# Side-chain substitutions in a minibinder against a DUF1822 family protein

The starting design is a helical minibinder of 73 residues, and the model finds no well-defined way for it to sit on its target. That target is a DUF1822 family protein from Oscillatoriales, possibly a single domain of the full protein.

Target sequence: MEMKNMRSLLEKWANLEPQRCRYNSNETIEVLYKNQWHSVSQENPVRDGILIMALLEVGDERNYLYSIEKIPRPEANSDYDSEPQILVGVGMRDAWRSAEGENLASTVVELFLSEYLGCFARDN

Starting binder sequence: SRSYEIVKAHARMLRRPLLHYYLRGNMSKDEYERALAIVDEAERELLAGGVSRRERRRRIEEVQRALFRFIRR

Co-folded model of the target and the binder:
């Protein structure tokens, strides 16, 4: 299962749900958000935002349970690099999964997309 | 402390869906109570301290797998 990285997840999405995620002629990948197709192949903050918003749009349509929490970084007496800053959880159908990480986009997108694709591949 | 806050945040995120699934009928009362006991024990263990970030993550993942069995019916 190639569910561990962003490109692999996007390719699986395009194969499973071409109405929301698709290849174009140059091997780039586009996702649907607010009824417009957006390129998501190039890594940058705009791409990350589009992916998050597209996945949240899907979640709203399917009434998923989700939570995103940022844990404040202490200022005075701690080791900043030893603890996560982002905690995310999602409940799709009959499962709850969570993840922690340092980066909002990577933590949210990888968890939500991998869980969405797992649920989508199953019947209902 | 930050460690305390992180453990409390994890426990909160584990408990929230349990109530949701119980109220929707995806989990019996007995299963819900057993699931909460699993979270409570893990929370107490992690709050007692002496575990690394890696050990905490491993324990939380273990709890998630255990809780998943109650949700699947």
């Amino acid at each position: 299962m190639e569910m561990k990285n962003m490109r692999s997840l996007l390719e699986k999405w395009a194969n499973l749900e071409p109405q929301r995620c698709r290849y174009n002629s140059n091997e780039t990948i586009e996702v649907l958000y607010k009824n417009q197709w957006h390129s998501v192949s190039q890594e940058n903050p705009v791409r990350d935002g589009i992916l998050i918003m597209a996945l949240l749009e899907v979640g709203d349509e399917r009434n998923y349970l989700y939570s995103i929490e940022k844990i404040p970084r202490p200022e005075a007496n701690s080791d900043y690099d030893s603890e996560p800053q982002i905690l995310v959880g999602v409940g799709m159908r009959d499962a709850w999964r969570s993840a922690e990480g340092e980066n909002l986009a990577s933590t949210v997108v990888e968890l939500f997309l991998s869980e969405y694709l797992g649920c989508f591949a199953r019947d209902n | 402390s930050r460690s305390y806050e992180i453990v409390k945040a994890h426990a909160r995120m584990l408990r929230r869906p349990l109530l949701h699934y119980y109220l929707r009928g995806n989990m019996s009362k007995d299963e819900y109570e057993r699931a909460l006991a699993i979270v409570d024990e893990a929370e107490r263990e992690l709050l007692a301290g002496g575990v690394s970030r890696r050990e905490r993550r491993r324990r939380i993942e273990e709890v998630q797998r255990a809780l998943f069995r109650f949700i699947r019916r």

All structures and binding outcomes here are predictions, with no affinity measurements behind them. Each trial makes a substitution in the parent sequence, meaning the best design so far, and is compared with it.

## Trial 1: P17A

P17A, in the binder's first helix, is predicted to be helpful. With proline there is no reliable placement on the target, whereas with alanine the binder docks and A17 rests against target W96. Proline lacks the backbone NH needed for helical hydrogen bonding, so alanine probably regularizes the helix while offering a small nonpolar surface to the tryptophan. This variant becomes the parent sequence.

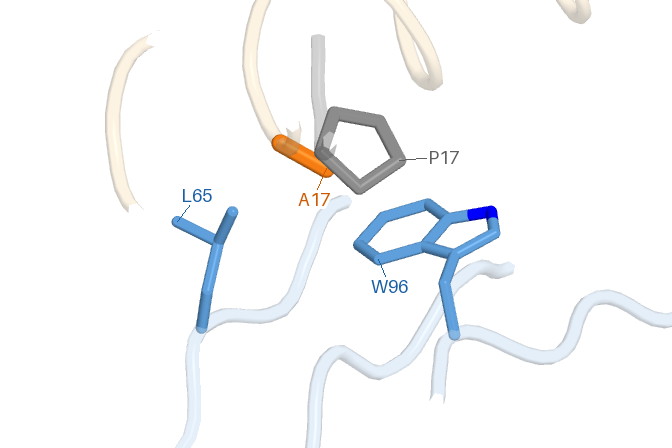
P17A beside target L65 and W96, with the old side chain in gray, the new one in orange and target residues in blue. Here and below, any dashes link polar atoms that lie close in one sampled model; only those that persist from model to model count as bonds in the text.

## Trial 2: L14F

With L14F, also in helix 1, the modelled interface deteriorates. Leucine lies against target W96, but the phenylalanine variant has no convincing docked position. A larger, more rigid ring may not fit the space beside the tryptophan, and leucine stays.

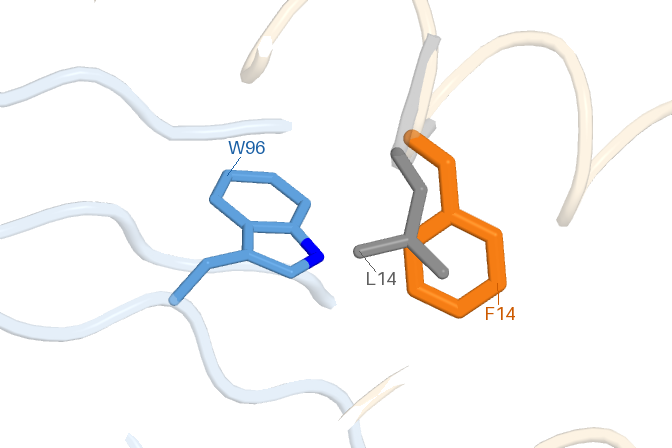
Binder substitution L14F with target W96.

## Trial 3: R56Y

R56Y, in helix 3, underperforms in silico. The arginine forms salt bridges with target E83 and E100, and with tyrosine the binder's placement becomes uncertain. A neutral ring cannot balance those carboxylates, which plausibly accounts for the loss.

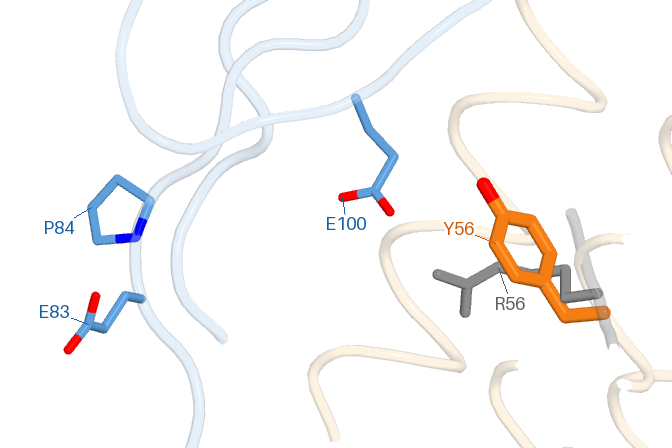
R56Y alongside target E83, P84 and E100.

## Trial 4: M13D

M13D is predicted to be harmless, though it brings no gain. The methionine, in helix 1, spreads over target S67, I68, E69, L87, V88 and W96. Aspartate still touches L87 and W96, and hydrogen-bonds to S67 and W96. Elsewhere, binder L14 leaves target W96, binder Y21 loses its bond to the target M92 backbone, and binder Q64 leaves target R97. The new polar bonds may offset these losses. The parent sequence keeps methionine.

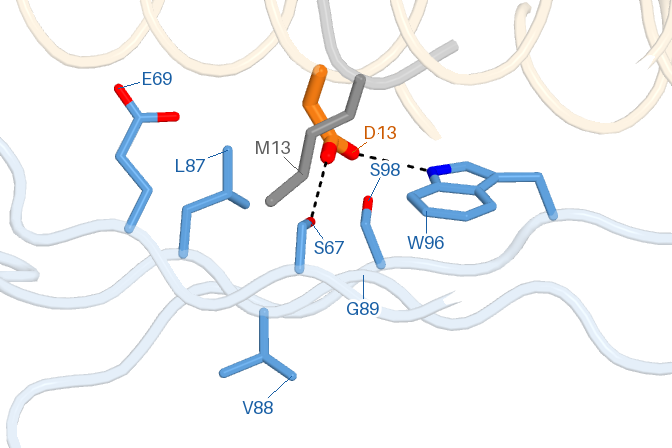
M13D amid target residues including S67, E69, L87 and W96.

## Trial 5: Q64R

Q64R, in helix 3, leaves predicted binding essentially unchanged. Glutamine lies along target W96 and R97 and hydrogen-bonds to S98. Arginine preserves the packing, but gives up that bond and brings a positive charge close to R97. Binder M13 meanwhile exchanges target E69 for G89. The contacts do not explain why the apparent drawbacks cost so little, and the substitution is not retained.

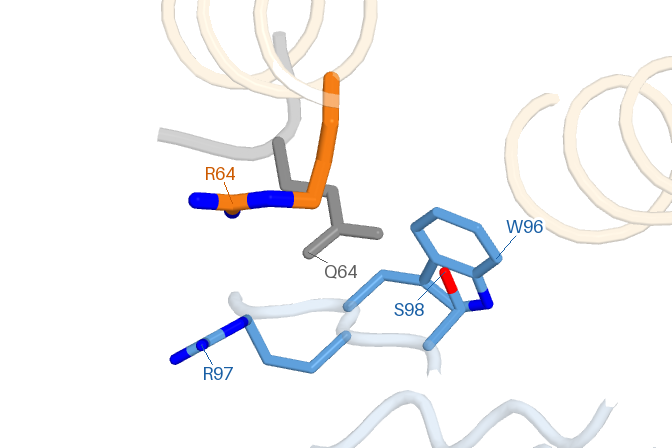
Q64R next to target W96, R97 and S98.

## Trial 6: R56H

The R56H variant is expected to be a weaker binder. As with tyrosine, replacing the arginine that pairs with target E83 and E100 leaves no dependable docking arrangement. Histidine is shorter and mostly uncharged at neutral pH. Together, the two variants suggest that this site needs arginine's charge, its reach, or both.

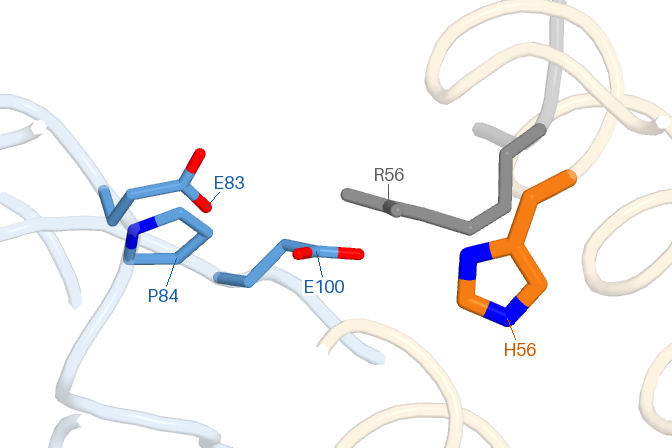
R56H with target E83, P84 and E100.

## Trial 7: M13F

M13F performs about as well as the parent sequence in silico and is not adopted. The ring keeps target W96 but trades methionine's other partners for L65, G89, V90 and S98. Binder A9 gains contact with target L87, and binder H10 touches and hydrogen-bonds to target S98. In return, binder L14, Y21 and I71 lose their links to target W96, the A95 backbone and D94, respectively. This strand surface appears to accommodate quite different side chains through compensating shifts.

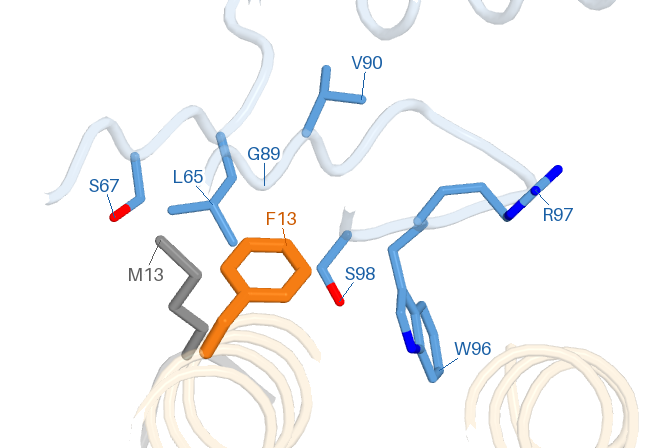
M13F among target residues including L65, G89, V90, W96 and S98.

## Trial 8: E5Q

E5Q, early in helix 1, is predicted to be neutral. Glutamate only grazes target I71, while glutamine settles against it, and a salt bridge appears elsewhere between binder R73 and target D94. Neither addition yields a clear advantage, so the charge at position 5 seems unimportant. Glutamate remains.

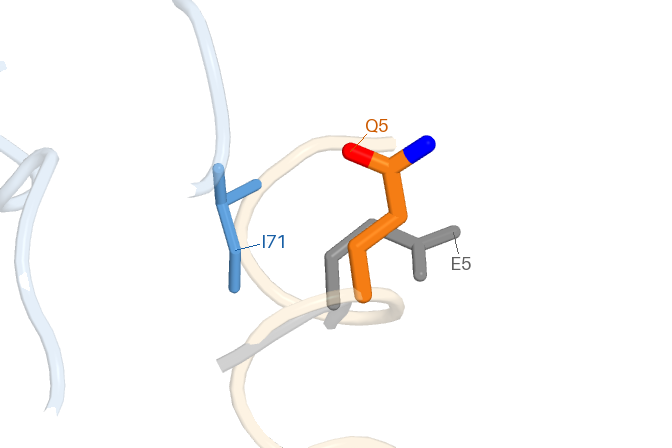
Binder substitution E5Q beside target I71.

## Trial 9: I71L

The modelled interface holds steady with I71L, in the loop at the binder's C-terminal end. Isoleucine and leucine both lean on target D94, as might be expected of side chains with equal size and similar chemistry. Binder H10 gains a hydrogen bond to target S98, and binder M13 loses contact with target E69. The parent sequence is unchanged.

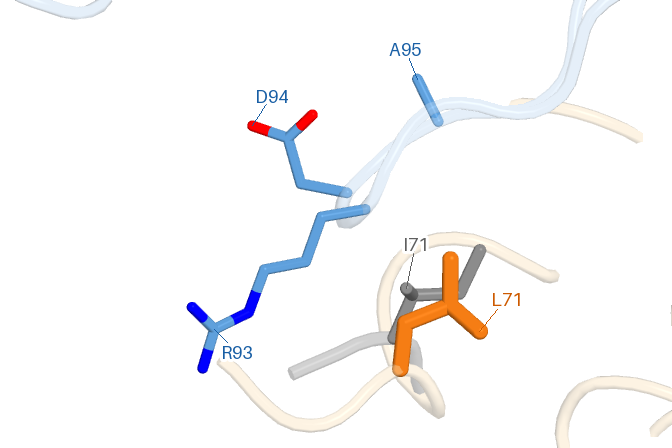
Binder substitution I71L near target R93, D94 and A95.

## Trial 10: E5F

By the model, E5F makes the design neither more nor less likely to bind. Where glutamate brushes target I71, phenylalanine rests on the neighbouring P72, and binder Q64 loses its contact with target R97. Acid, amide and aromatic ring all fare alike, which suggests a peripheral position. The substitution is set aside.

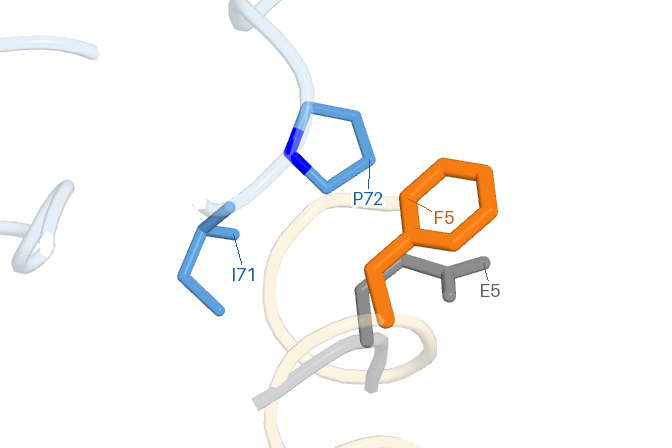
E5F with target I71 and P72.

## Trial 11: Y21H

Y21H, in helix 1, is predicted to be harmful. Tyrosine hydrogen-bonds to the backbone of target M92 and A95, at either end of a short loop, and the histidine variant cannot be placed with confidence. Histidine can also form hydrogen bonds, but it is probably too short to reach the same backbone groups. Tyrosine is kept.

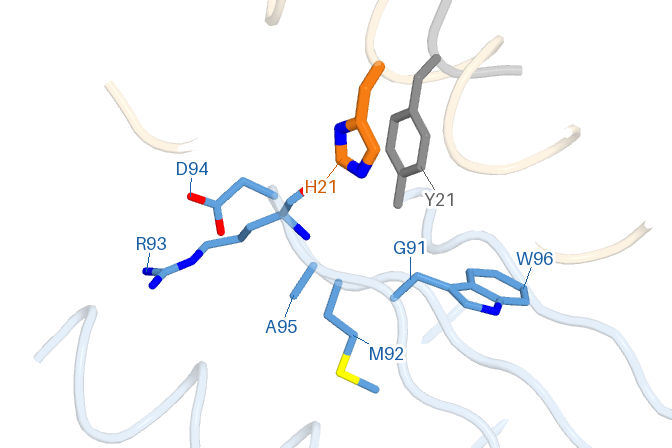
Y21H beside the target segment from G91 to W96.

## Trial 12: R2I

R2I, at the start of helix 1, makes little difference to predicted binding. Arginine lies against target R73 and Y80 and hydrogen-bonds to the E83 backbone, whereas isoleucine only just reaches E83. Binder M13, L14 and Y21 also lose their links to target E69, W96 and the M92 backbone, respectively. The contacts leave this tolerance unexplained, and arginine stays.

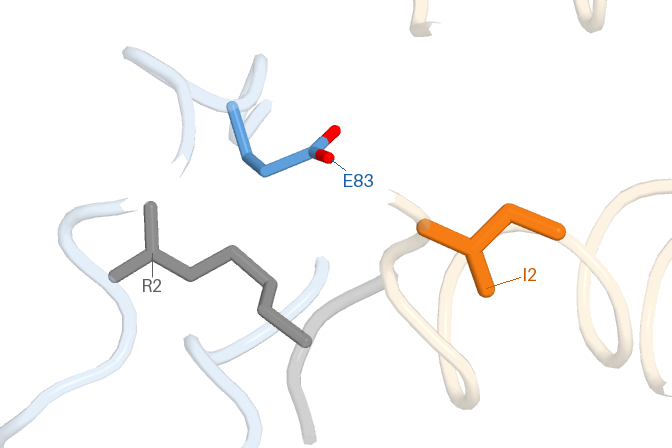
R2I near target E83, with the old binder superimposed on the new pose.

## Trial 13: H20W

The modelled interface improves with H20W, in helix 1. Histidine touches only target L65, while tryptophan covers Y64, L65 and G91. Because glycine has no side chain, it leaves room for a flat ring to lie close to the strand, and the indole probably buries more nonpolar surface there. The parent sequence now carries P17A + H20W.

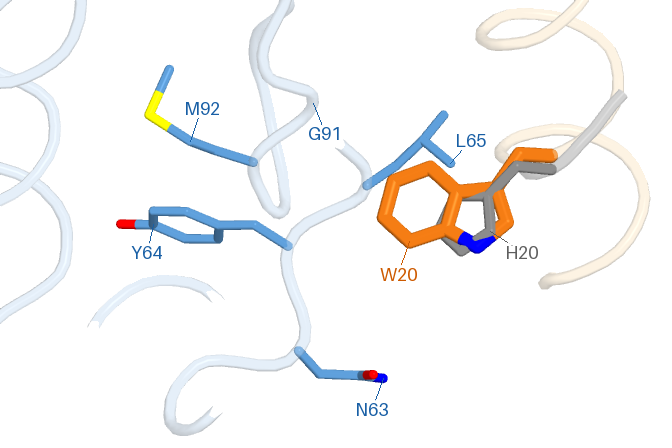
H20W with target N63, Y64, L65, G91 and M92.

## Trial 14: R16E

R16E, in helix 1, makes the design less likely to bind, by the model. Arginine hydrogen-bonds to target S67, but glutamate finds no consistent partner, and binder M13 also parts from target E69. The shorter side chain seems unable to replace arginine's bond, and its negative charge may be unwelcome on a strand that carries E69. It is not carried forward.

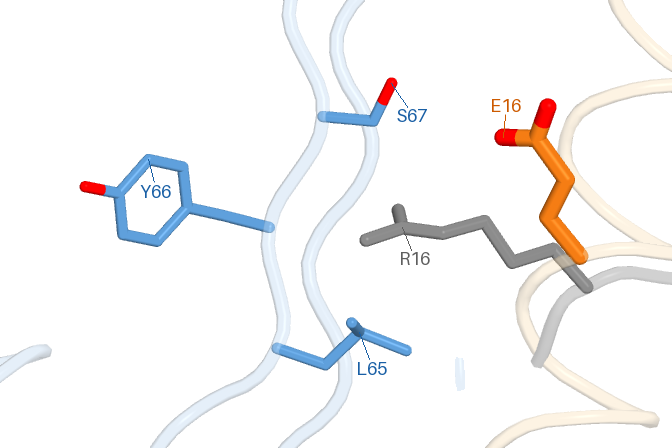
R16E opposite target L65, Y66 and S67.

## Trial 15: R2W

R2W is on a par with the parent sequence in silico. In the current complex, arginine hydrogen-bonds to the backbone of target I71, P72 and P84 and touches R73, E83 and Q85, with its charge close to that of R73. Tryptophan instead lies over target I71, P72, R73, P74 and E83, and binder I6 gains contact with target I71. Packing and relief from repulsion may balance the lost bonds, although the isoleucine result suggests this position simply contributes little. Arginine is retained.

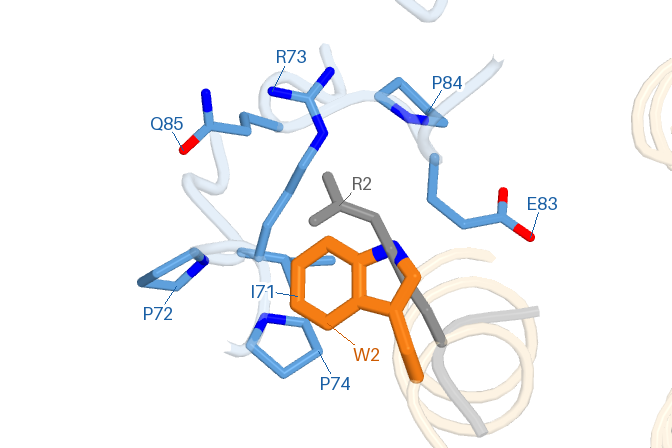
R2W against target I71 to P74 and E83 to Q85.

## Trial 16: R16M

R16M is expected to give a weaker binder. Methionine touches target L65 but does not reproduce arginine's hydrogen bond to S67. Binder I6 gains target I71, while binder M13 again loses target E69. Since a neutral replacement also falls short, repulsion alone is unlikely to explain the glutamate result. Both variants point to the value of arginine's hydrogen bond or positive charge, and R16 stays.

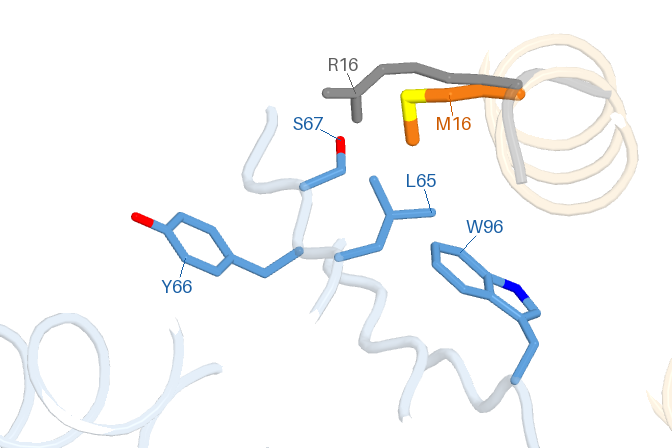
R16M with target L65, Y66, S67 and W96.

## Trial 17: I6V

I6V, in helix 1, is predicted to be harmless. Valine keeps isoleucine's contact with target P84 and also touches target I71, while binder R2 loses target Q85. A slightly smaller branched side chain apparently serves equally well, but without a gain it is not adopted.

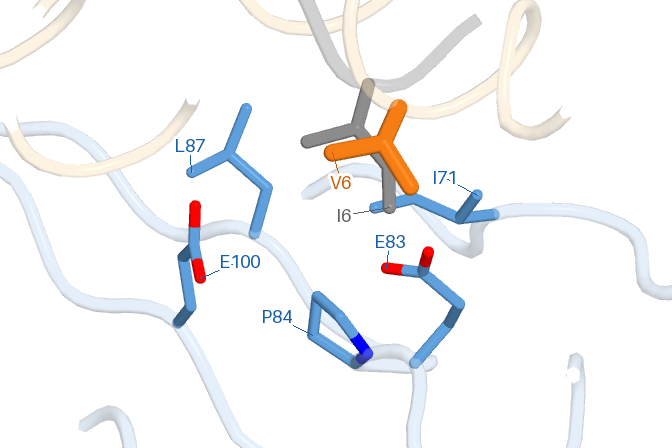
I6V among target I71, E83, P84, L87 and E100.

## Trial 18: Q64E

The Q64E variant is expected to be a much stronger binder. Glutamine here touches target W96 and hydrogen-bonds to S98. Glutamate preserves these interactions, adds packing against R97 and hydrogen-bonds to the S98 backbone as well. The gain comes despite binder R2 leaving target Q85 and binder M13 leaving target L87 and V88.

A carboxylate is a good acceptor for both a serine hydroxyl and a backbone NH, which may secure helix 3 to this strand. Nearby target R97 could also favor the negative charge, but no salt bridge is seen, and the neutral Q64R result argues against charge alone. Q64E joins the parent sequence.

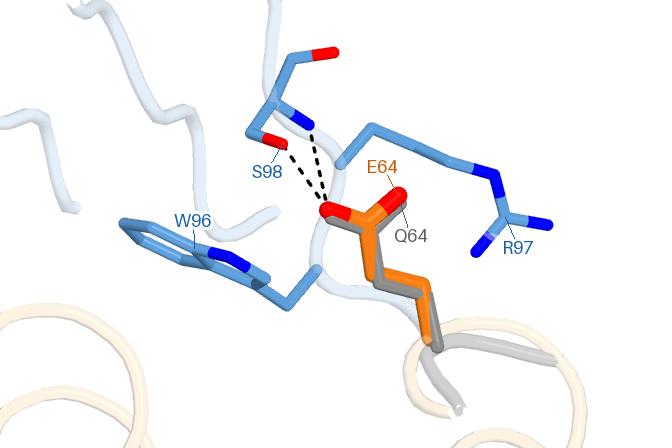
Q64E alongside target W96, R97 and S98.

## Trial 19: E64Y

With E64Y, the modelled interface deteriorates sharply. Tyrosine touches target W96 and S98 and still hydrogen-bonds to S98, but lacks glutamate's backbone bond and its contact with R97. Binder I6 gains target E100, and binder M13 regains target L87 and V88, while binder R2 loses target R73 and its bond to the target I71 backbone. Among the residues tried at position 64, only glutamate engages both the side chain and backbone of target S98, which may explain its advantage. It remains in place.

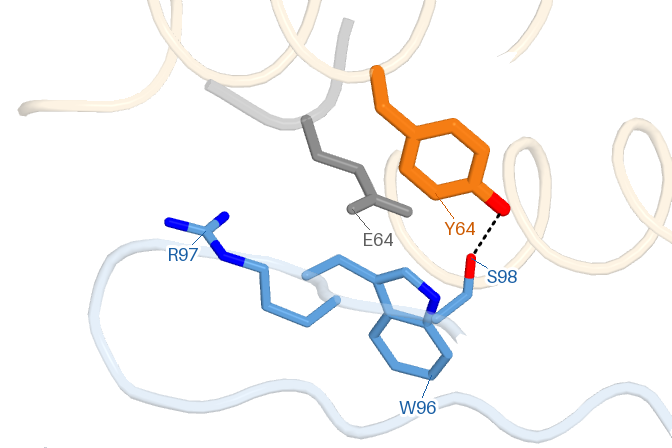
E64Y beside target W96, R97 and S98.

## The resulting design

The best design is that of trial 18, carrying P17A + H20W + Q64E. It has a confidently modelled interface and greatly outperforms the starting design in silico.

Final binder sequence: SRSYEIVKAHARMLRRALLWYYLRGNMSKDEYERALAIVDEAERELLAGGVSRRERRRRIEEVERALFRFIRR

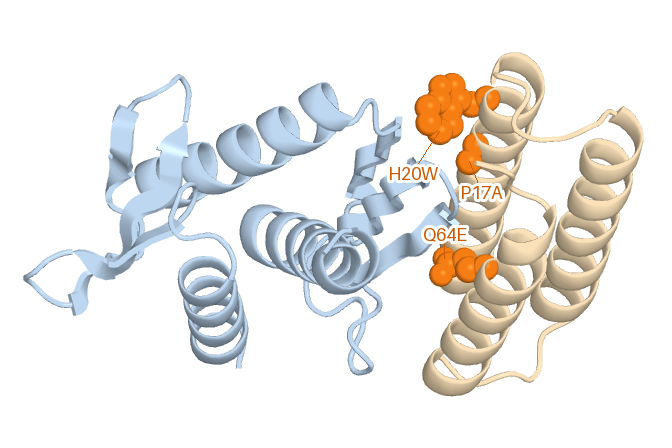
The whole final complex, with the target in pale blue, the binder in pale orange and side chains that differ from the start as orange spheres.

## What this target wants from a binder

The predictions favor two helices laid against the target's strands, with nonpolar packing centred on target W96. In helix 1, they favor leucine at binder position 14 and a small, helix-forming alanine at 17, both against that tryptophan, together with a broad aromatic ring at 20 over target Y64, L65 and G91.

Around this patch, they favor polar side chains of suitable reach: binder R16 for target S67, and binder Y21 for the backbone of target M92 and A95. In helix 3, binder R56 pairs with target E83 and E100, and binder E64 bonds to the side chain and backbone of target S98. Binder H10, R12 and R57 also meet the target's glutamates, but their contribution is untested. Binder positions 2, 5, 6, 13 and 71 tolerate the replacements tried, even where their contacts look extensive.

The changes to avoid, by the model, are proline at binder position 17, phenylalanine at 14, histidine at 21, tyrosine in place of glutamate at 64, and loss of the arginine at 16 or 56.